# Redesigning a minibinder against ribosomal protein bL9

The target was bL9, a protein of the large subunit of the bacterial ribosome. Its site was a stretch of long, highly charged helix together with a neighboring loop and strand. No binding was measured: all the structures and outcomes here were computed.

Target sequence: MRVILLQDTEELGKKGDVKNVADGYARNFLFPQKLAKIATKEAIAELEKQKELEAQKAEEELKKMQELVSQIDGMEFEIIEKVDESGGLYGSINEVKIVKILKDKGFNIKKKQIKIPQPIKDLGEFPVTILFDHGLEAEIKLVVMEEKPKEEPPQP

Starting binder, 82 residues: GEEEEEEEEKEEVRREFEALLRIALRLMRGSGSSAGAAIVEALAIFQQERKRYRRRKGRLSQSELFRIFREAFVELLRERAR

A model of the two together, with the target as the first chain:
Amino acid sequence: MRVILLQDTEELGKKGDVKNVADGYARNFLFPQKLAKIATKEAIAELEKQKELEAQKAEEELKKMQELVSQIDGMEFEIIEKVDESGGLYGSINEVKIVKILKDKGFNIKKKQIKIPQPIKDLGEFPVTILFDHGLEAEIKLVVMEEKPKEEPPQP
Amino acid sequence: GEEEEEEEEKEEVRREFEALLRIALRLMRGSGSSAGAAIVEALAIFQQERKRYRRRKGRLSQSELFRIFREAFVELLRERAR
Repeated sequence: MRVILLQDTEELGKKGDVKNVADGYARNFLFPQKLAKIATKEAIAELEKQKELEAQKAEEELKKMQELVSQIDGMEFEIIEKVDESGGLYGSINEVKIVKILKDKGFNIKKKQIKIPQPIKDLGEFPVTILFDHGLEAEIKLVVMEEKPKEEPPQP
Repeated sequence: GEEEEEEEEKEEVRREFEALLRIALRLMRGSGSSAGAAIVEALAIFQQERKRYRRRKGRLSQSELFRIFREAFVELLRERAR
């Protein structure tokens, strides 16, 4: 007869598997010990429905995670900074400053979500990784450019 | 051309995800194999494979990698219903 396993069984298979077994084995061993139940068409249909609902839930959850990450992934952010006499930044751009830059652009990212190898001290393009739940990541690019001196208005 | 290379790369990535996810789902079978527990393990696999993929300088965006991963994982969950 066909049975649905209710527990992992080393000899037969995994919880939720449908297996053909001898009738006496099912009736005298599997059913009394609640290791399996009879695989009626209704029981199989319910099992398949439950697994389909679980798959749909997983798909929905993963799509929500993807939507969250995709809002920022691949974006570029231009940053205007002053440079010192050596051509480097007066300070450095760290996680705290990146949080502020992102917030000013409408992205609410927390400090601990931001990963950079070291504080940014030079002009150029720098990849920044943003960590999300469950090991998901976005990568953005910071484009650090020199501030142009402001011209003073002409004086009479 | 580039379309054929991109589609071939997507299929290769999908096969890699499917192989790893199939092993992980098989190993989890005795642990109360809920969808939640399976998602956590699958996401750990995604993180590791994304890192490996970036190291070998693959062309696909992280968004495309996650879509391929999600589709492979959901399909494997549906296969287990049989």

In the starting model, the binder's second and third helices lay against the target, with binder L43, F46, F66, F69 and F73 gathered around target L62 and L136. Each trial began from the best design so far, called the working design, and was compared with it.

## Trial 1: V13->L

Binder V13, in the first helix, had no lasting contact with the target. Its replacement was predicted to bind more loosely than the working design and was dropped. Leucine made no lasting contact either, so the contacts did not explain the loss.

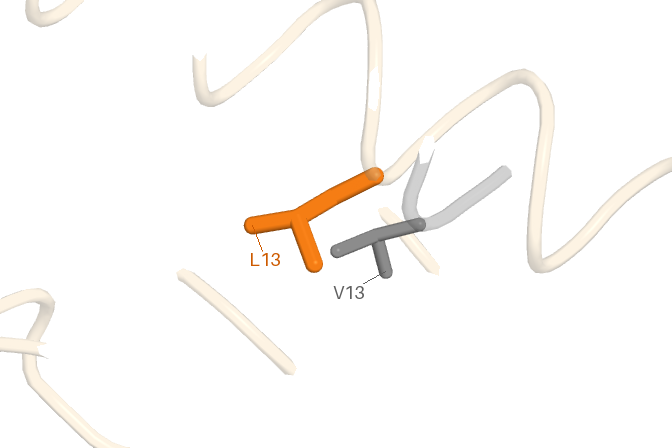
V13->L, with the old side chain gray and the new one orange; target residues, blue in these close-ups, are too distant to appear. These views use one predicted model apiece and draw its polar contacts as dashes; the text counts only contacts that most of the models share.

## Trial 2: R80->F

Binder R80, in the terminal loop, hydrogen-bonded through its backbone to target K51. The replacement undermined the predicted interaction and was discarded. The variant could not be placed reliably on the target. A backbone bond needs no particular side chain, so the cause was unclear.

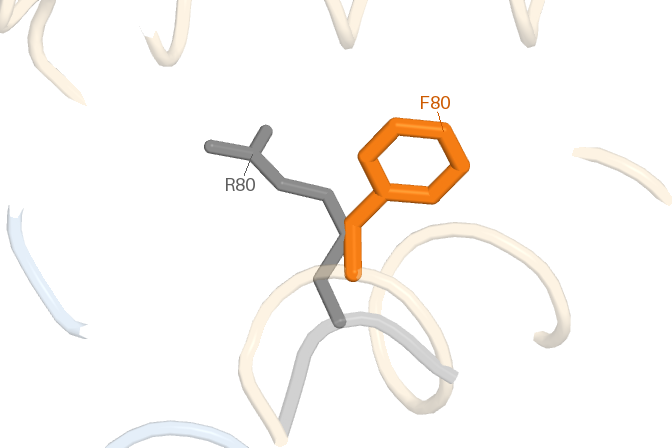
R80->F laid onto the earlier design's pose, with no target residue near enough to draw.

## Trial 3: R54->H, F66->L and A81->Y

Binder R54 formed a salt bridge with target E137, F66 rested against target L62, Q66 and L136, and A81 touched target K51. After these replacements, the binder showed a large loss in predicted affinity and was set aside. Its position on the target became uncertain. A lost charge, a smaller hydrophobic group or a bulkier tail could each have contributed.

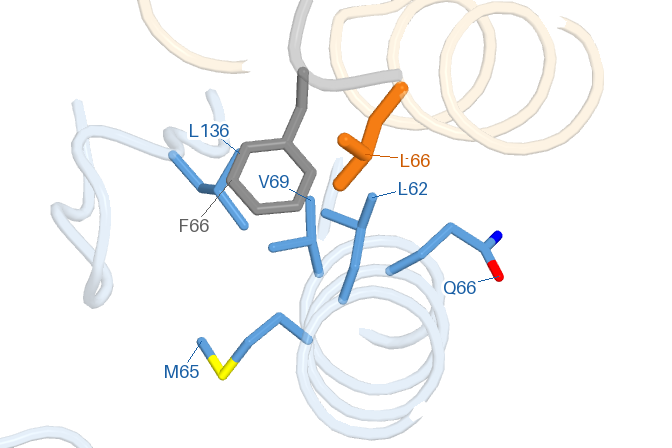
F66->L with target L62, M65, Q66, V69 and L136.

## Trial 4: R50->K

Binder R50, in the second helix, lay against target E137 and paired with its charge. The variant was predicted to bind more tightly and became the working design. K50 hydrogen-bonded to the backbone of target G135, while binder Q62 gained contact with target L136. Lysine kept the positive charge on a smaller tip, which may have fitted this loop better.

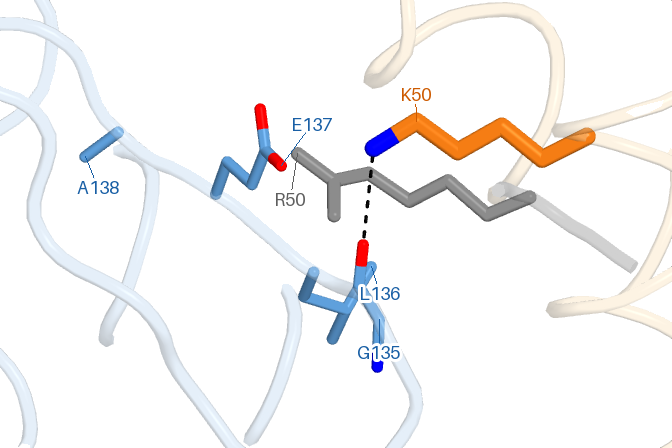
R50->K with target G135, L136, E137 and A138.

## Trial 5: G30->I and F46->M

Binder G30, in a loop, only grazed target D8 and K14, while F46 leaned on target L136. The pair badly weakened the modelled interaction and was not kept. No dependable binding geometry emerged. Isoleucine may have restricted a turn that needed glycine, or flexible methionine may have covered L136 less well than a ring.

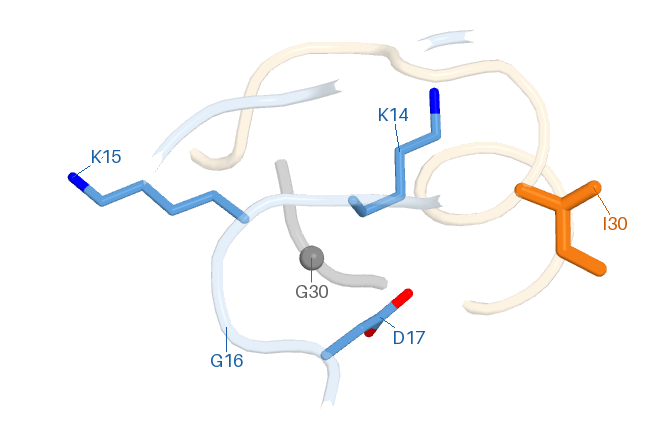
G30->I laid onto the earlier design's pose, with target K14, K15, G16 and D17.

## Trial 6: Q62->R

Binder Q62, in the third helix, touched target L136 and E137 and hydrogen-bonded to the E137 backbone. Predicted affinity fell sharply after the replacement, so glutamine stayed. The model found no convincing placement. Despite the acidic residues nearby, arginine was perhaps too long for a position so close to the target's strand.

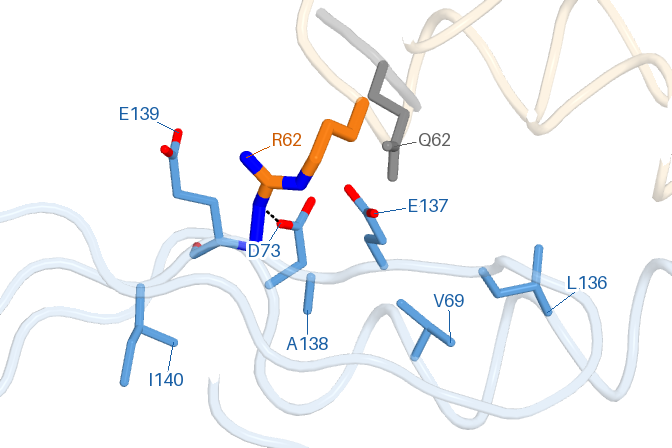
Q62->R with target V69, D73 and L136 through I140.

## Trial 7: F66->L

Binder F66 spanned target L62, Q66 and L136, and here it was replaced alone. The variant was predicted to bind far more loosely and was dropped. It had no reliable docked position, suggesting that leucine was too small to bridge the target's helix and strand. This replacement could by itself have accounted for trial 3.

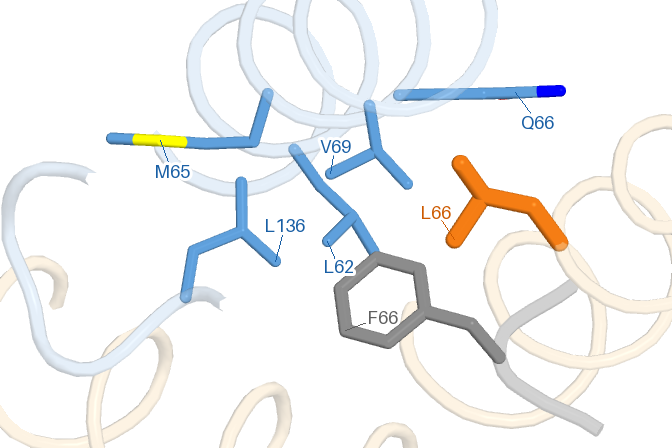
F66->L beside target L62, M65, Q66, V69 and L136.

## Trial 8: A35->L and Q47->N

In the binder's second helix, A35 touched target E54, and Q47 lay against target H134 and G135. The replacements left the predicted interaction essentially undisturbed and were not adopted. L35 reached target K57 as well as E54, but N47 only brushed its neighbors, and a salt bridge from binder R29 to target D17 disappeared. The gains and losses may have cancelled.

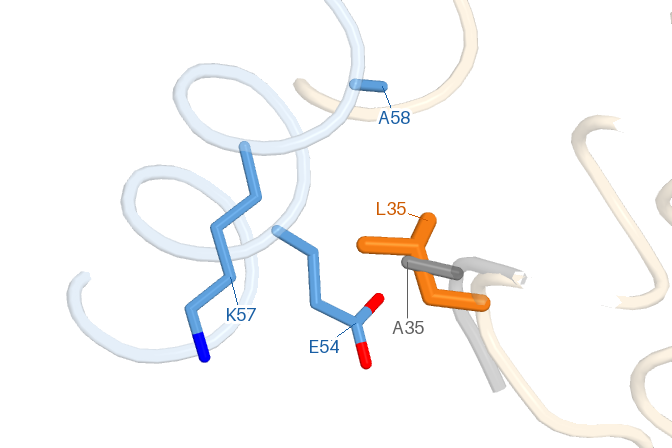
A35->L with target E54, K57 and A58, the old binder laid onto the new pose.

## Trial 9: A35->N, I39->K and R78->K

Binder A35 touched target E54, and I39 touched target A58 and E61. Binder R78 lay along target E52 and A55, forming salt bridges with E52 and E59. The variant lost much of its predicted affinity and was discarded. Its placement was unresolved. Polar groups at 35 and 39 may have spoiled the packing, or lysine may have spanned the glutamates less well than arginine.

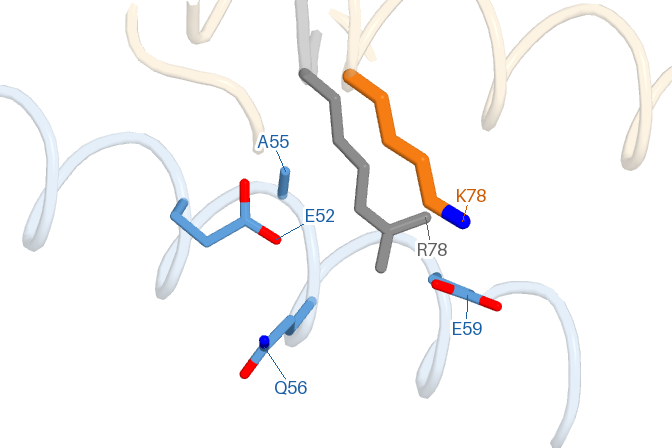
R78->K with target E52, A55, Q56 and E59.

## Trial 10: L27->E and A35->L

Binder L27, in the first helix, had no persistent target contact, and A35 touched target E54. This pair was predicted to bind more tightly, and both were carried forward. L35 again reached target E54 and K57, plausibly covering their side-chain carbons, and binder R29 again lost its bridge to target D17. E27 stayed off the interface. Neither replacement was tested alone, so the credit could not be divided.

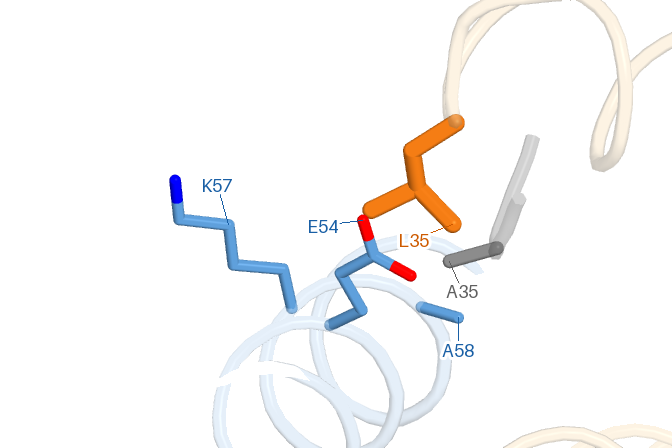
A35->L with target E54, K57 and A58.

## Trial 11: L43->V

Binder L43, in the second helix, nestled against target L62, M65 and H134. The replacement weakened the computed interaction and was not kept. V43 touched target H134, G135 and L136 instead, neighboring contacts shifted, and binder K50 lost its bond to target G135. Valine was probably too short to reach the target's helix and loop at once.

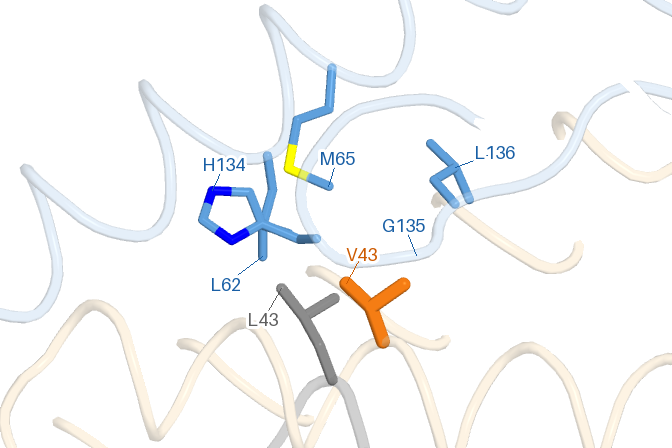
L43->V with target L62, M65, H134, G135 and L136.

## Trial 12: L43->Q

The same binder leucine, touching target L62, M65 and H134, became glutamine. Predicted affinity dropped steeply, and leucine stayed. Q43 met target D133 and H134 and hydrogen-bonded to the H134 backbone, but it left L62 and M65. Binder F69 also lost target L62. The new polar contact apparently could not make up for the hydrophobic packing.

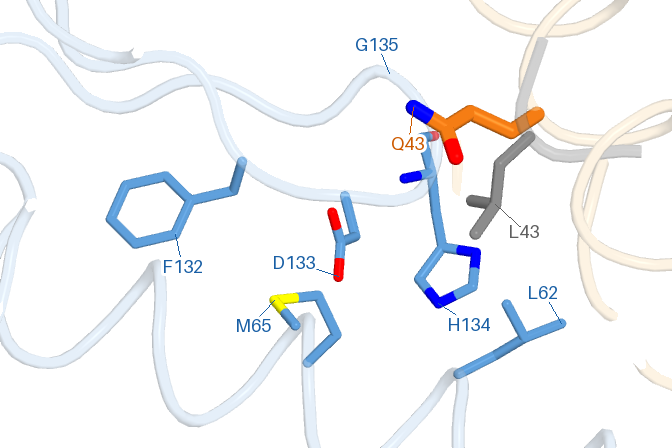
L43->Q with target L62, M65 and F132 through G135.

## Trial 13: L43->A and R70->E

Alongside L43, with its contacts to target L62, M65 and H134, this trial changed binder R70. That third-helix arginine paired with target E59 and lay across target L62 and K63, close to the lysine's like charge. Binding was predicted to be far looser, and the pair was dropped. No trustworthy complex was obtained. Alanine may have left a cavity, and glutamate may have repelled E59.

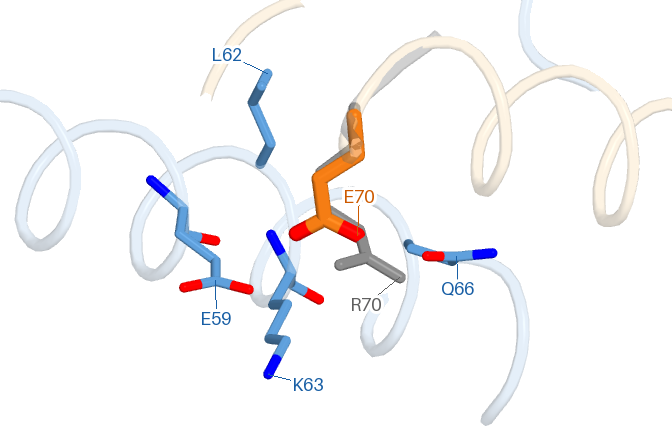
R70->E laid onto the earlier design's pose, with target E59, L62, K63 and Q66.

## Trial 14: R70->Y and R82->K

Binder R70 bridged to target E59 and touched target L62 and K63, while the terminal R82 grazed target K19. The replacements severely undermined the predicted interaction and were discarded. The binder's placement was uncertain. Losing the R70 salt bridge seemed the likelier cause, although it was not isolated.

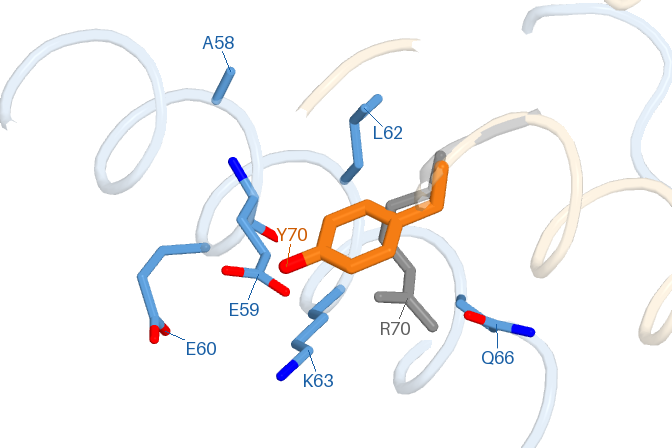
R70->Y laid onto the earlier design's pose, with target A58, E59, E60, L62, K63 and Q66.

## Trial 15: L43->H, R70->S and A81->R

Binder L43 and R70 both touched target L62, with R70 also paired to target E59. Binder A81 skimmed target G16, V18, L47 and K51. The three replacements brought a large loss in predicted affinity and were set aside. The model could not settle on a complex, possibly because histidine and serine both covered L62 poorly and serine offered E59 no charge.

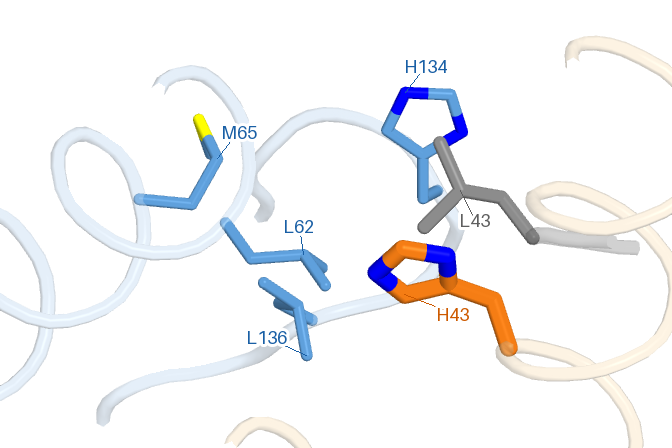
L43->H with target L62, M65, H134 and L136.

## Trial 16: S31->A, F69->L and L77->F

Binder S31, in a loop, brushed target D8. In the binder's third helix, F69 touched target L62 and L77 touched target A55. The variant was predicted to bind much more loosely and was not kept. Its docking was unreliable. Shrinking one hydrophobic side chain while enlarging another may have upset the fit between the helices.

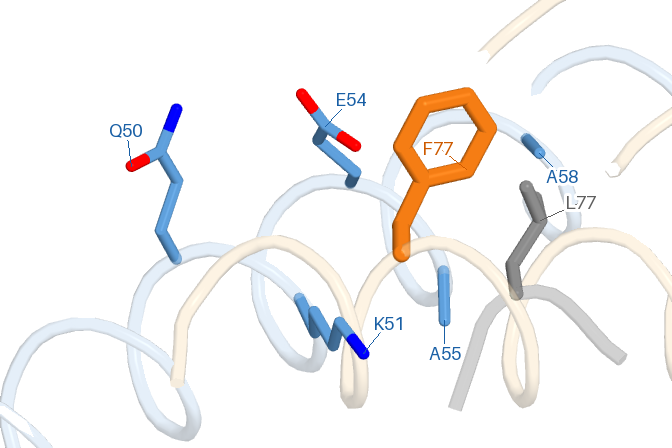
L77->F laid onto the earlier design's pose, with target Q50, K51, E54, A55 and A58.

## Trial 17: R67->E and A81->P

Binder R67 grazed target Q66, and A81 skimmed target G16, V18, L47 and K51. The predicted interaction was about as strong as before, so the working design stood. E67 still grazed Q66, P81 brushed target D17, and binder S63 lost its backbone bond to target Q66. Both positions were probably peripheral enough to tolerate these changes.

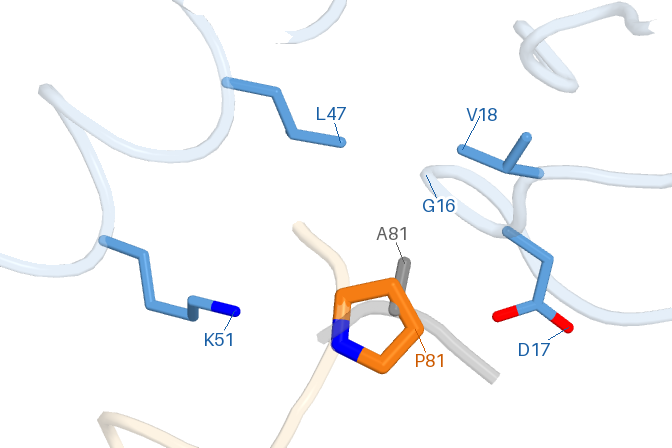
A81->P with target G16, D17, V18, L47 and K51.

## Trial 18: R26->N

Binder R26, in the first helix, made only glancing contact with target K14. Predicted affinity remained on par with the working design, and the replacement was not adopted. N26 kept that faint contact, and binder R29 regained its bridge to target D17. This edge of the interface seemed to contribute little.

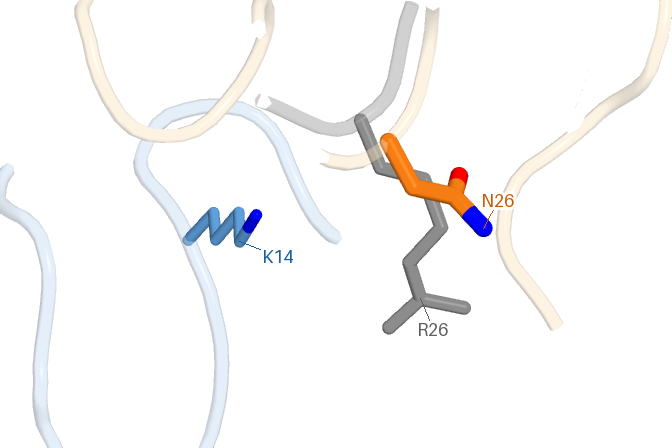
R26->N with target K14.

## Trial 19: A38->K, Q47->N and Q62->T

Binder A38 had no sustained target contact, and Q47 lay against target H134 and G135. Binder Q62 touched target L136 and E137, bonding to the E137 backbone. The variant was predicted to bind more tightly and became the working design.

K38 formed a salt bridge with target E54, N47 hydrogen-bonded to the backbone of target G135 and E137, and T62 touched target V69 and bonded to target D73. Binder I39 and V40 moved against target H134, while binder L43 left target L62 and binder K50 gave up target G135. Short polar side chains may have let the surfaces reseat. Since N47 had made only faint contacts in trial 8, its role probably depended on the accompanying changes.

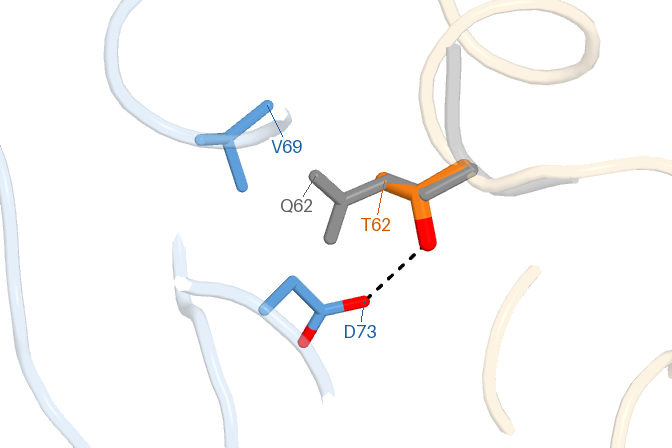
Q62->T with target V69 and D73, the old binder laid onto the new pose.

## What the predictions favor on bL9

The best design came from trial 19. It carried L27->E, A35->L, A38->K, Q47->N, R50->K and Q62->T, had a confidently modelled interface, and was predicted to bind far better than the start.

Final binder: GEEEEEEEEKEEVRREFEALLRIALREMRGSGSSLGAKIVEALAIFNQEKKRYRRRKGRLSTSELFRIFREAFVELLRERAR

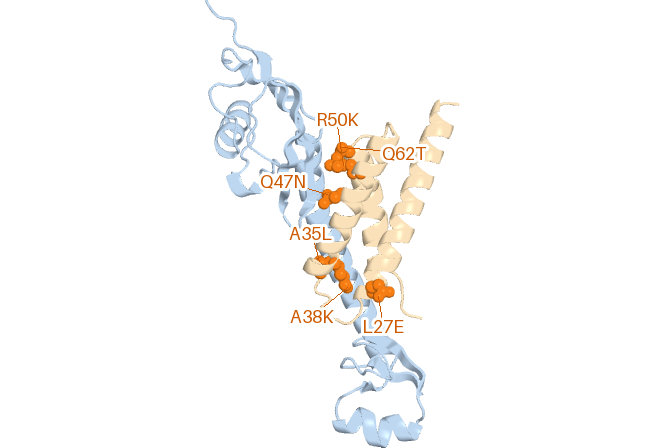
The final complex, with the target pale blue, the binder pale orange and the changed side chains as orange spheres.

The predictions favored a hydrophobic center over target L62, M65 and L136. The clearest preferences were binder leucine at 43 over valine or glutamine, and phenylalanine at 66 over leucine. Binder F46, F69 and F73 completed that patch, while L35 and L77 lay farther along the target's helix.

Around the center, the favored design met target acids with positive side chains: binder K38 with E54, K50 with D73, K51 with E137, R70 with E59, and R78 with E52 and E59. It used short polar residues at binder 47 and 62 to bond with the target's loop and strand backbone and with D73. Among these positions, only lysine at 50 was shown to help on its own.

The predictions argued against shrinking the central hydrophobic residues or making them polar, and against arginine at binder 62. Every variant lacking binder R70 also fared much worse, though each carried other replacements.